# Mutating a nanobody against a Niallia FixH family protein

The target is a FixH family protein from Niallia: MEVVIETPETIKVNEEVVIKVLVTQGDEKVEDADKVEFEINKSGEETSEKIIGRHKGDGIYFITKTFQDVGEYSVIAHVTARDMYNMPKKEFTVVPAE

The starting nanobody, numbered sequentially rather than by an antibody scheme: QVQLVESGGGLVQAGGSLRLSCAASGRTDGIYLMGWFRQAPGKERDIVAAILVDGGITYYADSVKGRFTISRDNAKNTVYLQMNSLKPEDTAVYYCNARRSDYETGIAYLSWGQGTQVTVSS

In silico complex, binder last:
Amino acid sequence: MEVVIETPETIKVNEEVVIKVLVTQGDEKVEDADKVEFEINKSGEETSEKIIGRHKGDGIYFITKTFQDVGEYSVIAHVTARDMYNMPKKEFTVVPAE
Amino acid sequence: QVQLVESGGGLVQAGGSLRLSCAASGRTDGIYLMGWFRQAPGKERDIVAAILVDGGITYYADSVKGRFTISRDNAKNTVYLQMNSLKPEDTAVYYCNARRSDYETGIAYLSWGQGTQVTVSS
């Protein structure tokens, strides 16, 4: 089961962004994941925010979020489907609005 | 306040095996995920393996599949990483991680061990 995170590498503070994953198994788009949960951590912090993702169709699950603080972040997509679990991670930067 | 105590690291020749242990203590209620991460010099800290507390479903990075096995003790809050067929590329500091959720706030708390060195010589 493959899980690919899609997010910009750079995000501006106070702008709403969409963070999504594509969930596939071979050529099949997995539309029936048991759980898709996005965990967002700011570098250096001991806490994370967990947000349940929604299925948009075609195996795409997403959240929307507005970041209020600049810094280095990561997102982990916790995906449980078909008795399988995947947790890919992607890093990104939140920068000041100009 | 979760405390993580790691053990089992060391120096081993390529092809050898090591078993890492990580015991969690303190506020262990609400732990939903435990796992191992590693950081080689000049590289980022990367996931190695994880186990969900509910259901025991495991995750492995592609680079360790078939060689490493994560397991959790039935007494709870202790996880192991059995590392077989070790390669020089596995040389890193290995960190235990526990993720605890607060059901009322939706906030996850990340706890890290101090790390244990694994060195694989050729």
């Amino acid at each position: 089961m493959e899980v690919v995170i899609e997010t910009p590498e750079t995000i501006k503070v106070n702008e709403e962004v969409v963070i999504k994953v594509l969930v596939t198994q071979g050529d099949e788009k997995v539309e029936d994941a048991d759980k898709v949960e996005f965990e967002i951590n700011k570098s250096g912090e001991e806490t994370s925010e967990k947000i349940i993702g929604r299925h948009k169709g075609d195996g795409i699950y997403f959240i929307t979020k507005t970041f209020q603080d600049v810094g280095e972040y990561s997102v982990i997509a916790h995906v449980t489907a078909r008795d399988m679990y995947n947790m890919p991670k992607k890093e990104f930067t939140v920068v000041p609005a100009e | 306040q979760v405390q993580l105590v790691e053990s089992g690291g060391g120096l081993v020749q390529a092809g050898g095996s090591l078993r890492l242990s990580c015991a969690a203590s303190g506020r262990t209620d609400g732990i939903y995920l435990m796992g191992w991460f590693r950081q080689a010099p000049g590289k980022e800290r990367d996931i190695v393996a994880a186990i969900l507390v509910d259901g025991g479903i495991t995750y492995y990075a592609d680079s360790v599949k078939g060689r490493f096995t994560i397991s959790r003790d039935n007494a709870k809050n202790t996880v192991y990483l059995q590392m077989n067929s070790l390669k020089p590329e596995d040389t890193a500091v290995y960190y235990c991680n526990a993720r605890r959720s607060d059901y009322e706030t939706g906030i996850a708390y990340l706890s890290w061990g101090q790390g244990t060195q694994v060195t694989v010589s050729s």

All structures and outcomes here are computed predictions, with nothing measured in a laboratory.

## L52F+A108S

The first mutant enlarges L52 in CDR2 and adds a hydroxyl to A108 in CDR3. Neither residue has assignable contacts, because the starting nanobody cannot be placed reliably on the target. The mutant is predicted to bind worse. Its placement is also uncertain, so no structural explanation is available, and the starting design remains the parent.

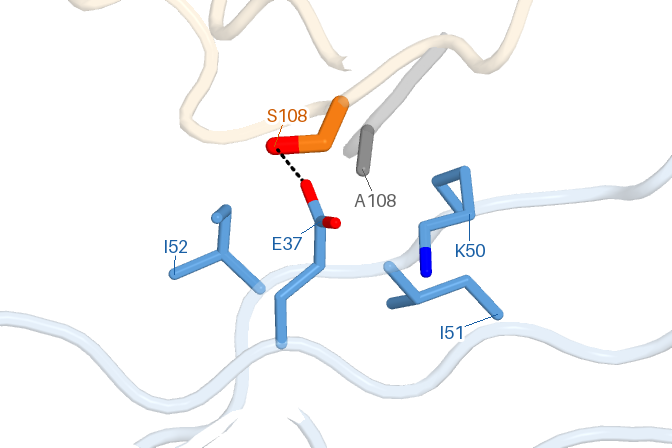
A108S near target E37, K50, I51 and I52, with the old binder laid onto the new pose (old side chain gray, new orange, target residues blue). The close-ups each come from a single predicted structure, whose polar contacts are dashed; only those that persist from model to model count as bonds in the text.

## Y32W

Y32 in CDR1, whose partners are likewise unknown, becomes tryptophan. This mutant outperforms the parent in silico and replaces it. A defined pose emerges, with W32 lying against target K50 and H78. The larger indole probably offers more surface to the lysine's aliphatic chain and the histidine ring.

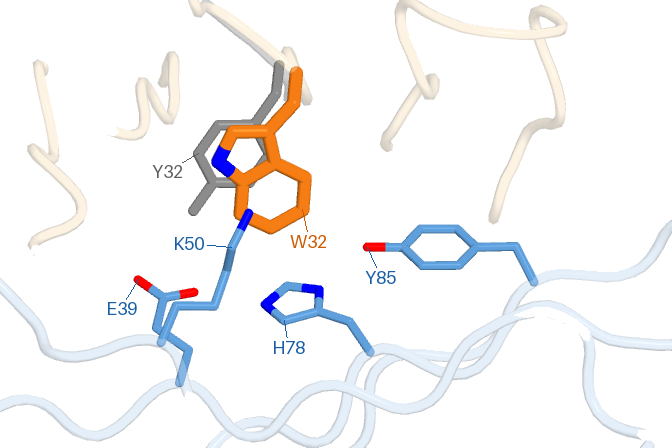
Y32W with target E39, K50, H78 and Y85.

## L33K

Lysine replaces the neighboring L33, which rests against target Y85 and M87. The mutant is predicted to bind far more weakly and is dropped. It no longer has a reliable pose, plausibly because a charged group is costly to bury against aromatic and methionine side chains.

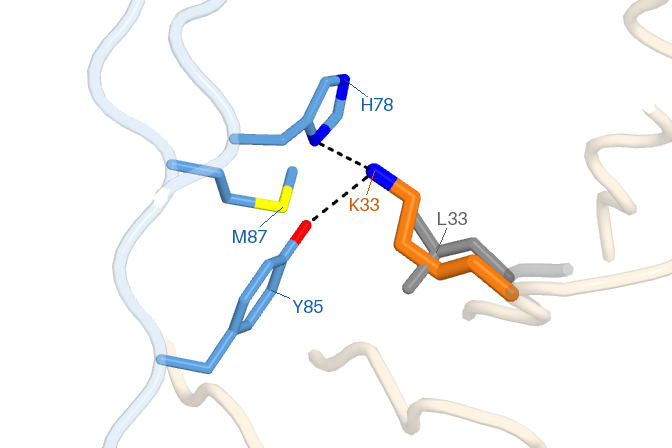
L33K with target H78, Y85 and M87.

## I57L+Y59M

In CDR2, I57 contacts target D83, M84 and Y85, while Y59 contacts target Y85, N86 and M87. Predicted to bind far more tightly, the double mutant becomes the parent. L57 meets target D83 and Y85, M59 meets target Y85 and M87, and binder A108 gains contact with target K50. A better fit around target Y85 may be responsible, but this comparison cannot apportion credit between the mutations.

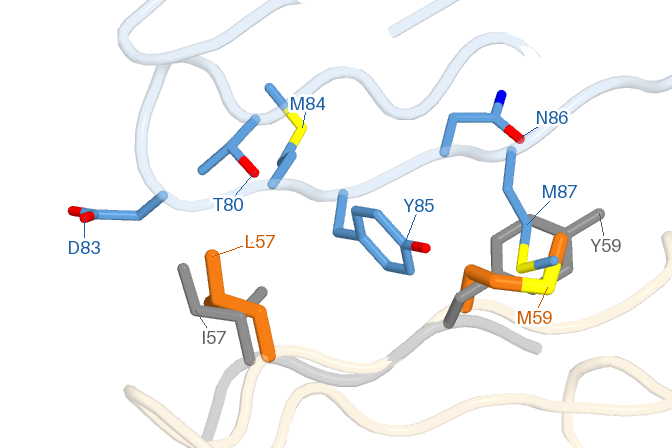
I57L+Y59M with target T80, D83, M84, Y85, N86 and M87.

## L52Y

L52 in CDR2 leans against target Y85. With tyrosine in its place, the mutant underperforms badly in silico, so leucine stays. The complex can no longer be modelled with confidence, which suggests that the space beside target Y85 does not accommodate a bulky, rigid ring.

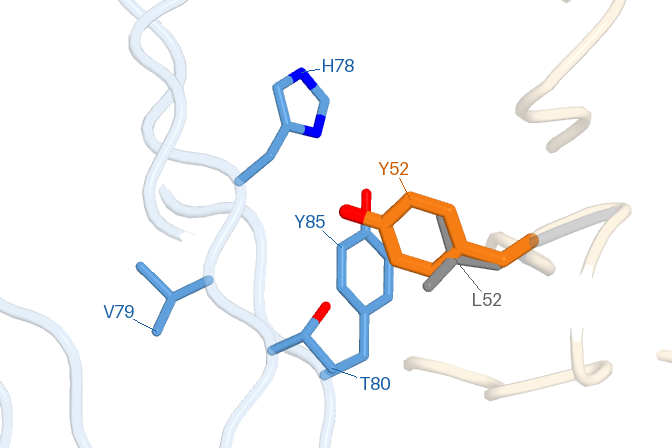
L52Y laid onto the parent's pose, with target H78, V79, T80 and Y85.

## Y103D

Y103 in CDR3 has no consistent partner on the target. The aspartate mutant is predicted to bind much better and is carried forward. D103 only grazes target K50, while binder L57 picks up contact with target M84. Such slight local contact does not explain the gain; removing the large ring may help the loop settle.

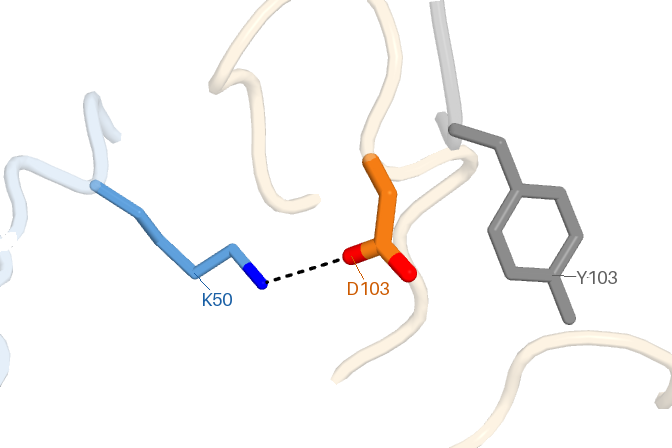
Y103D with target K50.

## L52V

Valine shortens L52, the CDR2 residue beside target Y85. The mutant is predicted to bind far worse, leaving the parent unchanged. V52 still reaches target Y85, but binder L110 loses contact with target T47, perhaps because the nanobody shifts. With both tyrosine and valine disfavored, position 52 appears to select for leucine's size and shape.

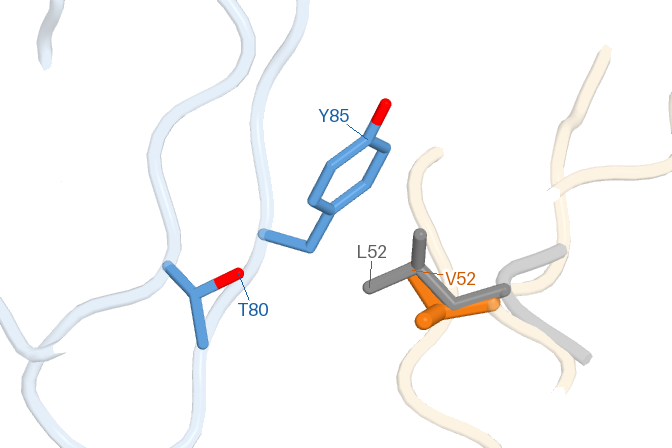
L52V with target T80 and Y85.

## L33Q

Glutamine puts a neutral amide where L33 of CDR1 meets target Y85 and M87. The mutant underperforms by a wide margin in silico and is set aside. Q33 hydrogen-bonds to target Y85 and still touches M87, but binder A108 and L110 lose their packing against target K50 and T47, respectively. Together with L33K, this suggests that the site needs nonpolar bulk, which a new hydrogen bond does not replace.

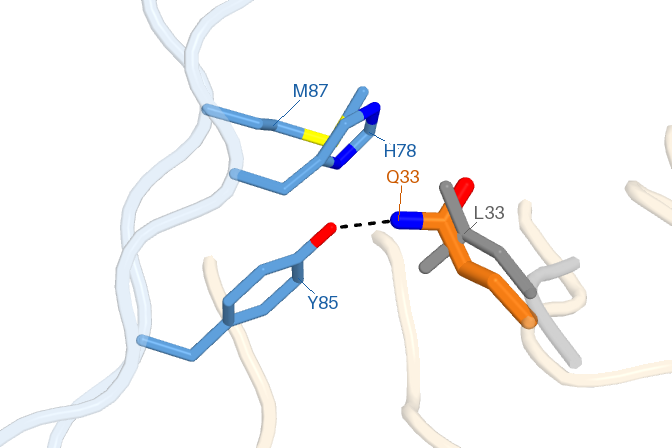
L33Q with target H78, Y85 and M87.

## D103N

D103 in CDR3, at the fringe of target K50, becomes its uncharged counterpart. Predicted binding is essentially unchanged, and the parent keeps aspartate. N103 brushes the same lysine, and binder E104 gains a salt bridge to target K35. A negative charge at position 103 thus seems dispensable, and the earlier gain may owe more to replacing tyrosine with something small and polar.

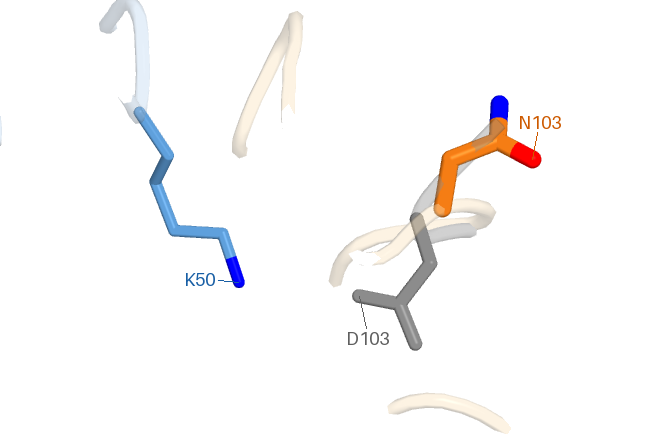
D103N with target K50.

## I107E+L110H

In CDR3, I107 lies against target T47, while L110 contacts target E46 and T47 and shares a backbone hydrogen bond with that glutamate. The double mutant is predicted to bind much more weakly, and neither mutation is kept.

E107 only skims target S48. H110 keeps the backbone bond and packing with target E46, rests against target N41, and hydrogen-bonds to both N41 and the backbone of target E45. Binder G106, however, loses its backbone bond to target K50. Uncovering target T47 and loosening the backbone pairing probably outweigh the new bonds, though neither mutation can be blamed alone.

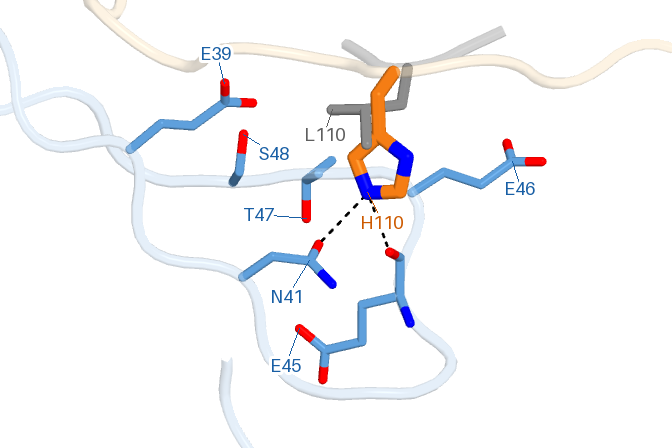
L110H with target E39, N41, E45, E46, T47 and S48.

## S101E

S101 in CDR3 hydrogen-bonds to target K50, and glutamate brings greater length and a negative charge. In silico, the mutant greatly underperforms the parent, which retains serine. E101 forms a salt bridge with target K50, but that lysine loses its backbone bond to binder G106 and its contact with binder A108. The longer side chain seems to make its ion pair at the cost of displacing the loop.

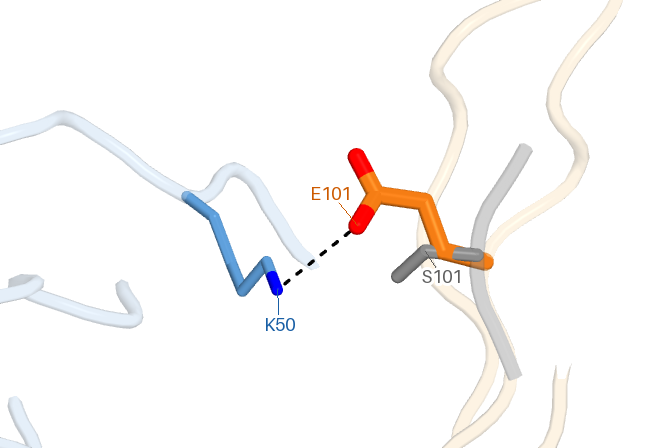
S101E with target K50.

## I107V

Valine trims a carbon from I107, a CDR3 partner of target T47. The mutant is predicted to bind about as well as the parent, which stays in place. V107 preserves the contact, so the extra carbon apparently contributes little.

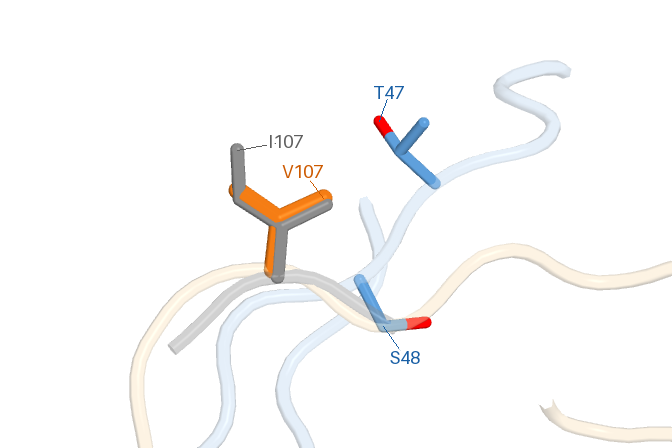
I107V with target T47 and S48.

## Y109H

Y109 in CDR3 also touches target T47. Changing it to histidine makes no appreciable difference in silico, and tyrosine is retained. H109 sits against the same threonine, suggesting that a smaller ring supplies enough surface.

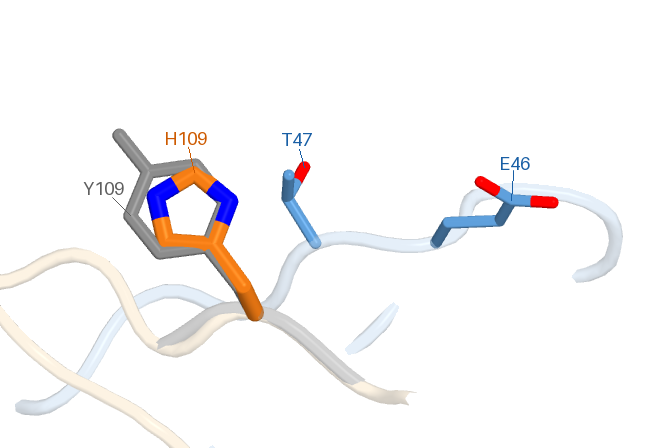
Y109H with target E46 and T47.

## L110F

Phenylalanine replaces L110, which contacts target E46 and T47 and pairs with the backbone of the former. The mutant is predicted to bind far worse and is discarded. F110 keeps these interactions and also reaches target N41, so the contacts do not explain the loss. The ring may simply fit less comfortably than leucine.

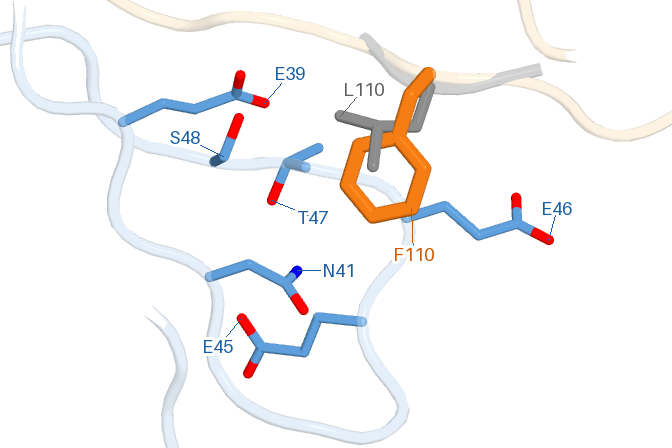
L110F with target E39, N41, E45, E46, T47 and S48.

## M59Y

M59 in CDR2, lying against target Y85 and M87, reverts to tyrosine. Mutant and parent perform about equally in silico, and methionine stays. Y59 holds both contacts and regains target N86. Because either residue serves here, the earlier benefit of I57L+Y59M probably comes mainly from I57L.

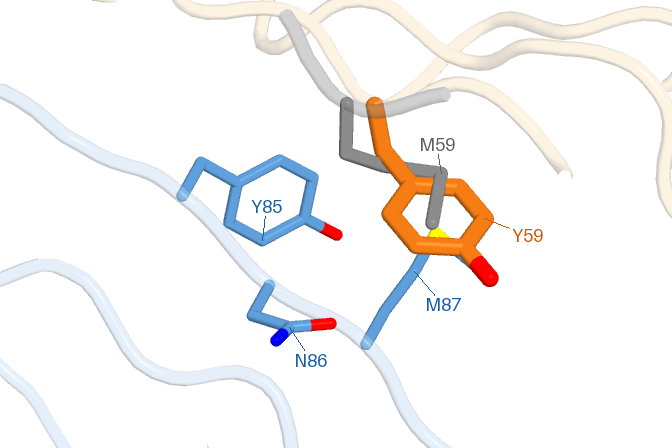
M59Y with target Y85, N86 and M87.

## W32L+R99N

W32 in CDR1 covers target K50 and H78, and R99 in CDR3 rests against target E39 in a salt bridge. This mutant is predicted to bind far more weakly and is not adopted. No dependable pose remains. Losing the broad ring, the positive charge or both could account for this, but their effects cannot be separated.

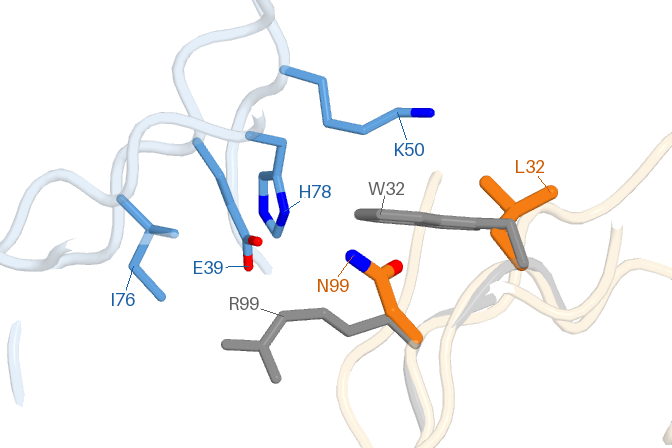
W32L+R99N laid onto the parent's pose, with target E39, K50, I76 and H78.

## L57T

L57 in CDR2 spans target D83, M84 and Y85. The threonine mutant underperforms heavily in silico, so leucine remains. T57 touches target M84 and Y85 but no longer D83. Threonine is shorter and more polar, and like the original isoleucine it branches at the β-carbon, so leucine's more distant branch may suit this surface better.

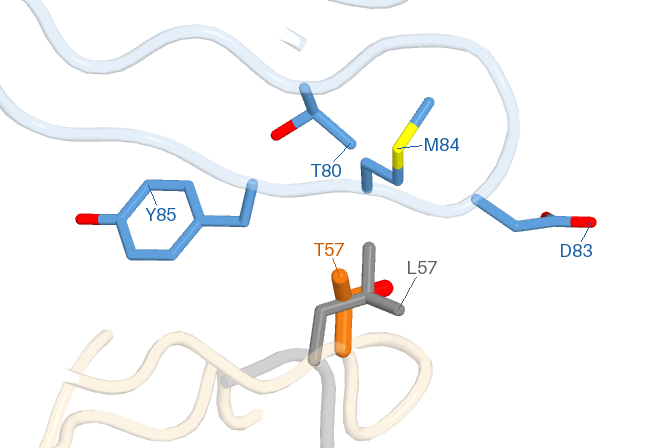
L57T with target T80, D83, M84 and Y85.

## L110V

Valine shortens L110, the CDR3 residue against target E46 and T47. The mutant is predicted to bind much worse, and the parent stands. V110 keeps the backbone hydrogen bond with target E46 but loses the packing against both residues. Since phenylalanine is also disfavored, the site seems to need leucine's reach without extra bulk.

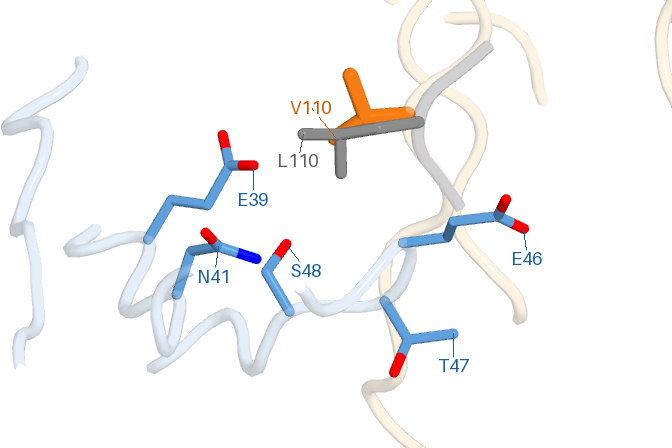
L110V with target E39, N41, E46, T47 and S48.

## Y32W+I57L+Y59M+Y103D

The best design overall carries these four mutations. It has a confidently modelled interface and is predicted to bind far more tightly than the starting nanobody.

Its sequence: QVQLVESGGGLVQAGGSLRLSCAASGRTDGIWLMGWFRQAPGKERDIVAAILVDGGLTMYADSVKGRFTISRDNAKNTVYLQMNSLKPEDTAVYYCNARRSDDETGIAYLSWGQGTQVTVSS

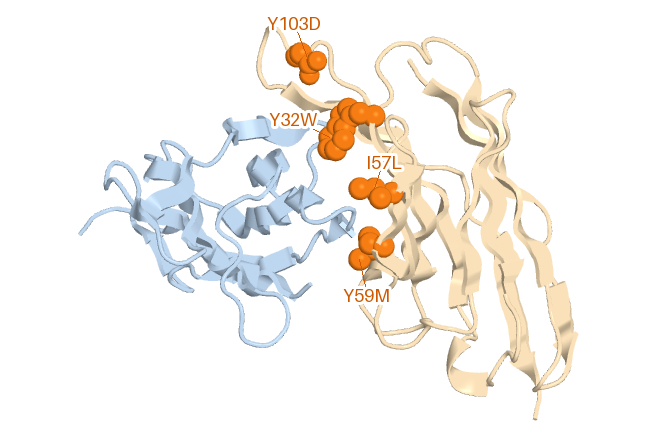
The whole final complex, with the target pale blue, the binder pale orange and the side chains that differ from the start as orange spheres.

## What this target wants from a binder

The predictions favor closely fitted nonpolar side chains around target Y85 and M87. Leucine is the best residue tried at binder positions 33, 52 and 57, while position 59 accepts methionine or tyrosine. Framework I47 also touches target M87, though its contribution is untested. A broad aromatic ring, binder W32, is favored against target K50 and H78.

Along target residues 46 to 50, the models favor backbone pairing with CDR3: binder G106, A108 and L110 bond to target K50, S48 and E46, respectively. Leucine is preferred at position 110, and serine over glutamate at 101. Binder R99 forms a salt bridge with target E39, although it is never mutated alone. There is more latitude at binder positions 103 (aspartate or asparagine), 107 (isoleucine or valine) and 109 (tyrosine or histidine).

The predictions argue against polar residues at binder position 33, β-branched ones at 57, larger or smaller replacements for leucine at 52 and 110, and tyrosine at 103. They also disfavor adding a hydrogen bond or salt bridge where it costs existing packing or backbone pairing.